A tyrosine on one of the target's loops lay among hydrophobic side chains from the helix and strands of a 67-residue minibinder. The target was a right-handed beta helix domain-containing protein from Bacillales, possibly just one domain of it. Every structure and binding outcome described here was predicted by computer, not measured.

Target sequence: MNVNKQGITLRGYPGNIIELQANVIPFMVTGSGITLEGLTMTSDIPYPSEFIQIGGSNHRLLNNTIFGPEQAPPSTGWVVNRAVVTQAGNMSNLLIRNNTFYSLRQPAYLNPNTTGDILNNVVYNTRGWVVDGAVFVFSGNSWGIPANAVDIALLVGTQTGPPYDPLSELSRNNSDATISDQR

Starting binder: MKISDKIDLDGLADEVDDVTLEEMVELSKKDPRAAVLEVETKKGTFFILIMMDPEKKGIPLVAVVKA

That tyrosine was Tyr13. The binder's first strand formed backbone hydrogen bonds with it and with the target's Thr9 and Arg11. Each variant below carried swaps in the binder and was compared with the baseline, the best design up to that point.

## V39Q and I50L

The binder's Val39, in the first strand, grazed target Ile8 and Thr9, while its Ile50, in the second, rested against target Met1 and Ile18. The variant ranked lower and was dropped. Gln39 packed against target Ile8 and Leu10, but Leu50 only brushed Met1 and Phe27. A polar amide among hydrophobic groups, or looser packing at position 50, may have been responsible.

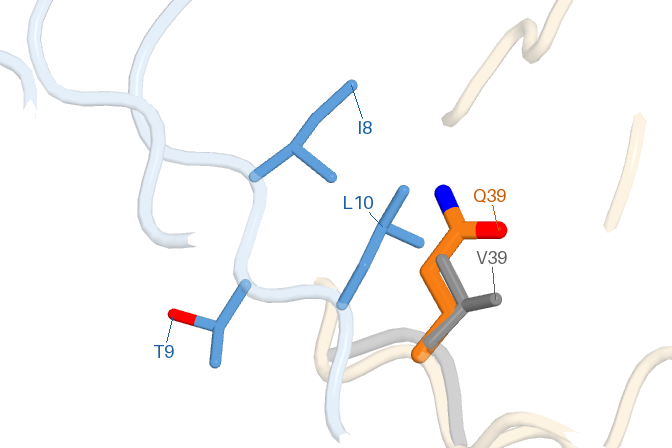
V39Q, with the old side chain in gray, the new one in orange, and target Ile8, Thr9 and Leu10 in blue. Here and below, any dashes link polar atoms that lie close in one sampled model; the text counts only contacts that most of the models share.

## P32K and P60L

Pro32, in a binder loop, lightly touched target Ile17, Glu19 and Gln21, and Pro60, in the binder's third strand, had no lasting target contact. This variant was predicted to bind far more tightly and became the baseline. Lys32 lay against target Glu19, while Leu60 stayed off the interface. Binder Leu9 also gained target Met1 and Leu10, and binder Met52 reached Leu20. Proline restricts the backbone and lacks an amide hydrogen, so its removal may have improved the fit, though neither swap was tested alone.

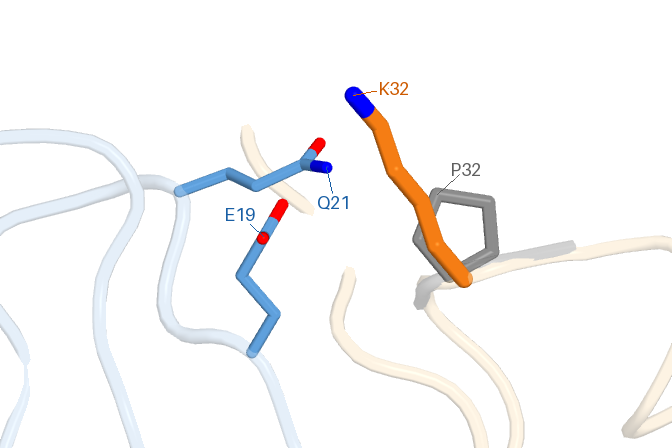
P32K beside target Glu19 and Gln21.

## L9I and V36T

The binder's loop residue Leu9 nestled among target Met1, Val3, Ile8 and Leu10, and its first-strand Val36 met Tyr13 through packing and a backbone hydrogen bond. The swaps were predicted to impair binding. Thr36 kept both interactions, but Ile9 held only Ile8, and binder Asp8 and Asp10 lost their salt bridges to target Lys5. Isoleucine's branching near the backbone may have disturbed the loop, although threonine's polarity could also have mattered.

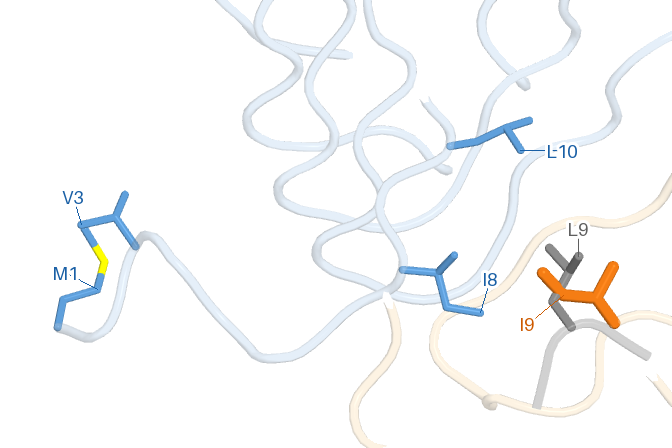
L9I with target Met1, Val3, Ile8 and Leu10.

## P54Q

Pro54, in a binder loop, leaned on target Gln21. Its replacement ranked about the same and was not kept. Gln54 only skimmed Gln21, suggesting that this packing contributed little.

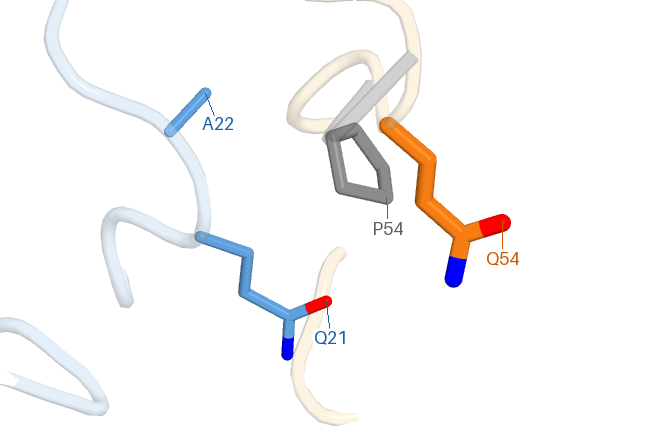
P54Q near target Gln21 and Ala22.

## L9F and F47Y

Binder Leu9 occupied its hydrophobic patch, and Phe47, in the binder's second strand, lay against target Tyr13. Predicted binding hardly changed, so the baseline stood. Both new rings kept their predecessors' partners, apparently fitting without adding anything.

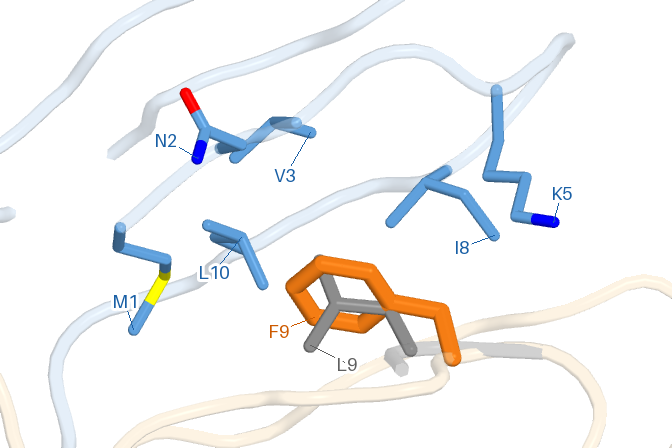
L9F among target Met1, Val3, Lys5, Ile8 and Leu10.

## G58K

Gly58, in the binder's third strand, made glancing contact with target Val24. The lysine variant ranked higher and became the baseline. Lys58 still only brushed Val24. Elsewhere, binder Met52 gained target Gln21, while binder Leu9 lost Met1 and Val39 lost Leu10. These contacts did not clearly explain the gain.

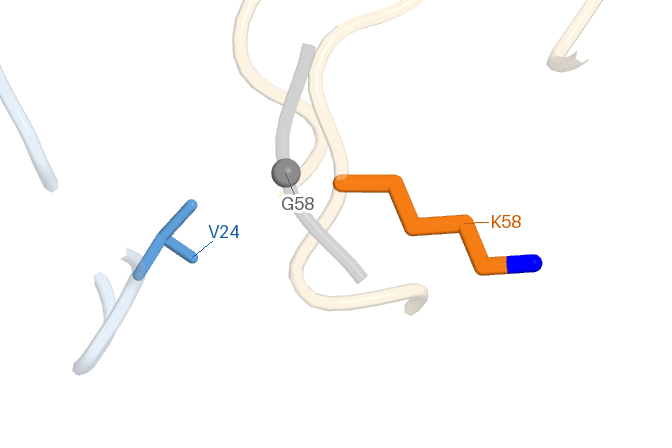
G58K next to target Val24.

## F47I

The ring of binder Phe47 rested on target Tyr13. With isoleucine there, the design was less likely to bind, by the model. Ile47 scarcely reached the tyrosine, probably because a shorter, branched side chain could not replace a broad aromatic surface.

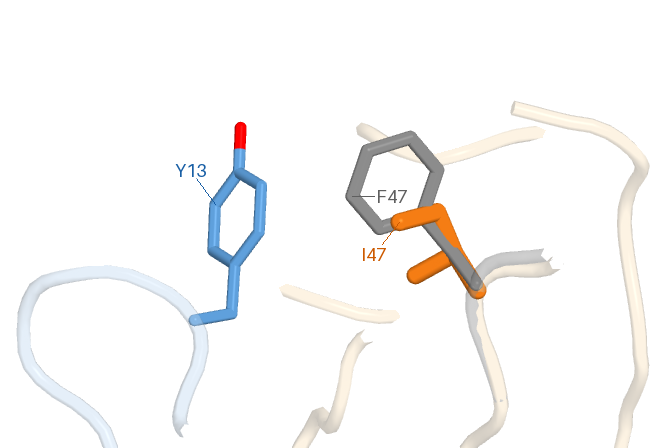
F47I beside target Tyr13.

## L9F

In this baseline, binder Leu9 touched target Val3, Ile8 and Leu10. Phenylalanine left the ranking essentially unchanged and was not carried forward. Phe9 additionally reached target Met1 and Lys5, and binder Val39 regained Leu10, so wider contact did not guarantee a better prediction.

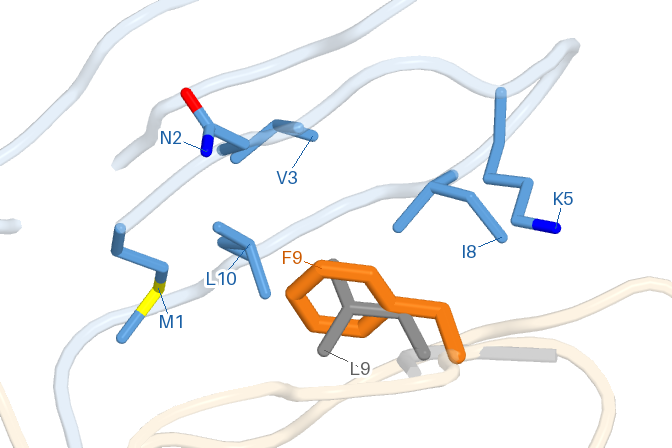
L9F with target Met1, Val3, Lys5, Ile8 and Leu10.

## F47Y and E55K

Binder Phe47 met target Tyr13, whereas Glu55, in a binder loop, had no stable partner on the target. The variant ranked level with the baseline, which stayed. Tyr47 preserved the ring packing, and Lys55 likewise found no partner, which may be why the charge reversal seemed harmless.

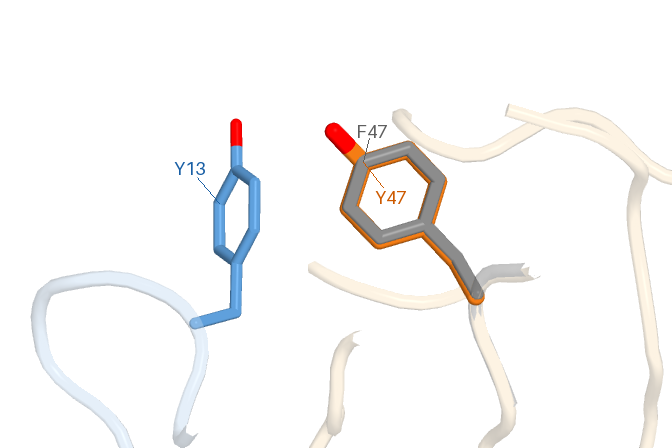
F47Y against target Tyr13.

## A13P

The binder's Ala13 sat in a loop with no persistent target contact. Proline there was predicted to impair binding. Pro13 made no steady contact either, so the interface offered no explanation. Its rigid backbone may have strained the binder's loop.

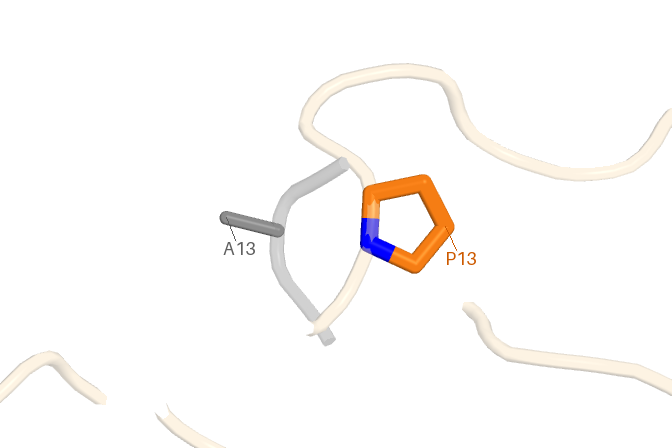
A13P, with the old binder laid onto the new pose and no target residue close enough to draw.

## F47Y

This swap changed only binder Phe47, the neighbor of target Tyr13. The variant was about as likely to bind as the baseline, by the model, and was set aside. Tyr47 still packed against Tyr13, implying that the ring mattered and the added hydroxyl did not.

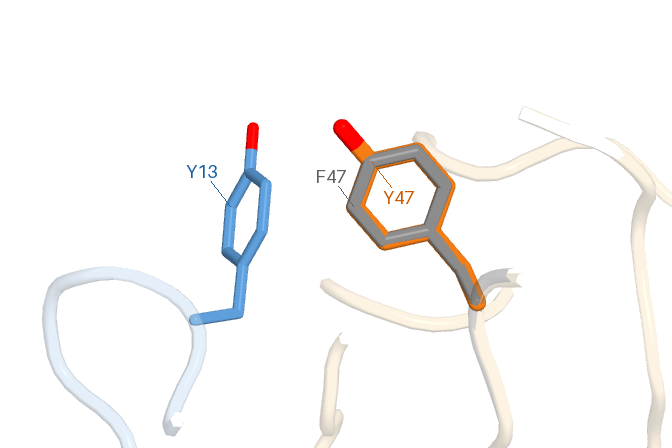
F47Y alongside target Tyr13.

## L9F and A63G

Binder Leu9 contacted target Val3, Ile8 and Leu10, while Ala63, in the binder's third strand, had no regular target contact. No real change in ranking followed, and neither swap was kept. Phe9 covered the same patch and Gly63 remained unengaged, consistent with an undisturbed interface.

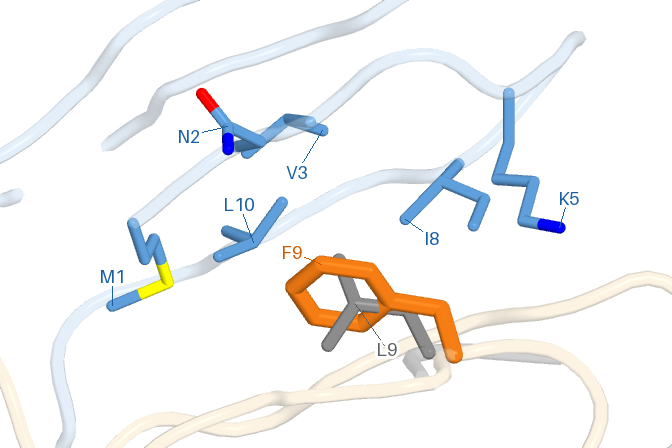
L9F near target Met1, Val3, Lys5, Ile8 and Leu10.

## R33H and I50Y

The binder's loop residue Arg33 lay against target Gln21, and its Ile50 against target Met1. The variant was predicted to bind far more weakly. Yet His33 added a hydrogen bond to Gln21, and Tyr50 touched target Met1, Ile18, Pro26 and Phe27, hydrogen bonding to the Pro26 backbone. Binder Lys32 gained a salt bridge to Glu19, while binder Ile59 lost Met1. The contacts did not account for so large a drop. Crowding by tyrosine or burial of polar groups was possible, but neither swap was isolated.

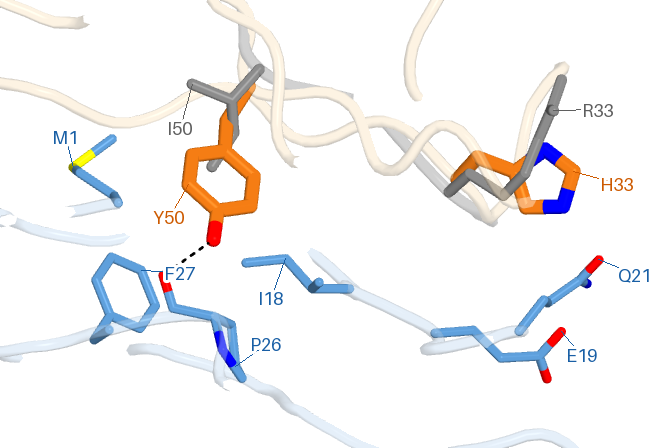
I50Y and R33H with target Met1, Ile18, Glu19, Gln21, Pro26 and Phe27.

## M52W

Met52, in the binder's second strand, fitted against target Leu20 and Gln21. Tryptophan ranked far lower. The variant could not be placed reliably on the target, leaving its contacts unknown. The rigid indole may have been too bulky for a space that suited flexible methionine.

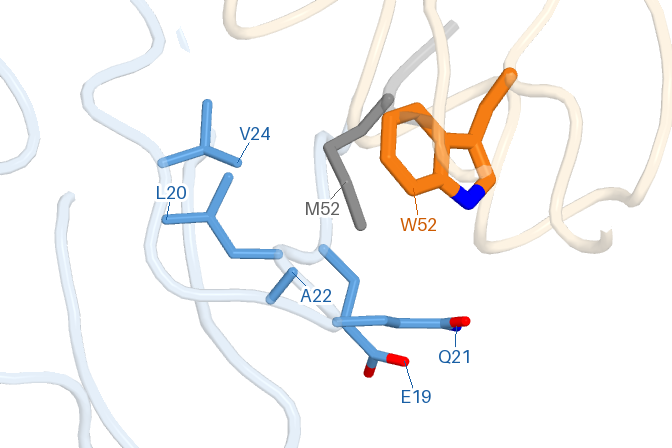
M52W, with the variant laid onto the earlier design's pose, near target Glu19, Leu20, Gln21, Ala22 and Val24.

## A34L and F47Y

Ala34, in the binder's first strand, grazed target Ile17, and binder Phe47 adjoined Tyr13. Predicted binding stayed about the same, and the baseline was retained. Both new residues kept the old contacts. Binder Lys32 lost a backbone hydrogen bond to target Glu19, and binder Arg33 and Ala35 lost their packing against Gln21 and Ile18, suggesting some tolerance along this stretch.

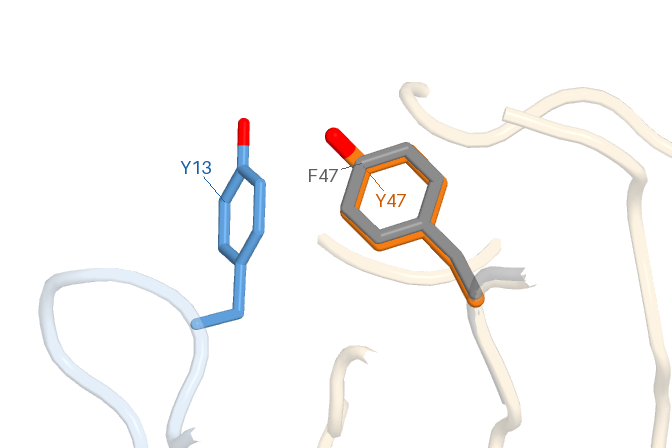
F47Y next to target Tyr13.

## A34G

Binder Ala34 had only marginal contact with target Ile17. Glycine ranked on a par with it and was not adopted. Gly34 touched Ile17 just as lightly, so this side chain probably mattered little.

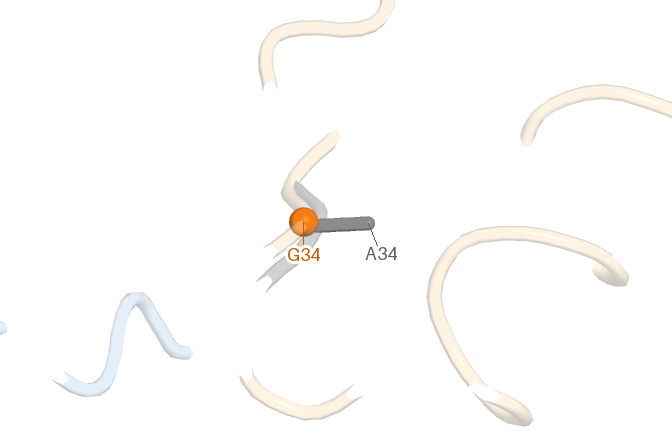
A34G, with no target residue near enough to be drawn.

## The best design and what the target wanted

The best design carried P32K, P60L and G58K. It ranked far higher than the start, and its interface was predicted with confidence.

Final binder: MKISDKIDLDGLADEVDDVTLEEMVELSKKDKRAAVLEVETKKGTFFILIMMDPEKKKILLVAVVKA

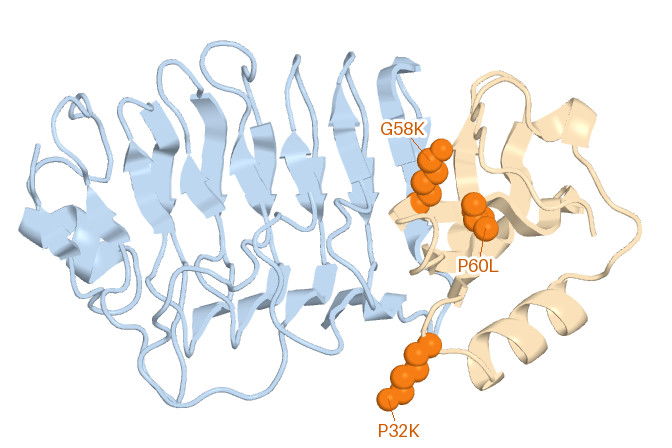
The whole final complex, with the target in pale blue, the binder in pale orange and side chains that differ from the start as orange spheres.

The predictions favored a binder strand pairing through the backbones of Val36, Glu38 and Glu40 with target Tyr13, Arg11 and Thr9. Acidic binder residues, never themselves swapped, met the target's positive charges: Glu38 and Glu40 at Arg11, and Asp8 and Asp10 at Lys5.

Around this pairing, they favored phenylalanine or tyrosine at binder position 47 against target Tyr13, leucine or phenylalanine at 9 against Val3, Ile8 and Leu10, and methionine over tryptophan at 52 against Leu20 and Gln21. They also preferred lysine at 58, and Lys32 with Leu60 over the original prolines.

They disfavored proline at binder position 13 and isoleucine at 47. Isoleucine at 9, polar residues at 36 or 39, histidine at 33 and replacements for Ile50 also looked best avoided, though each appeared only in a paired swap.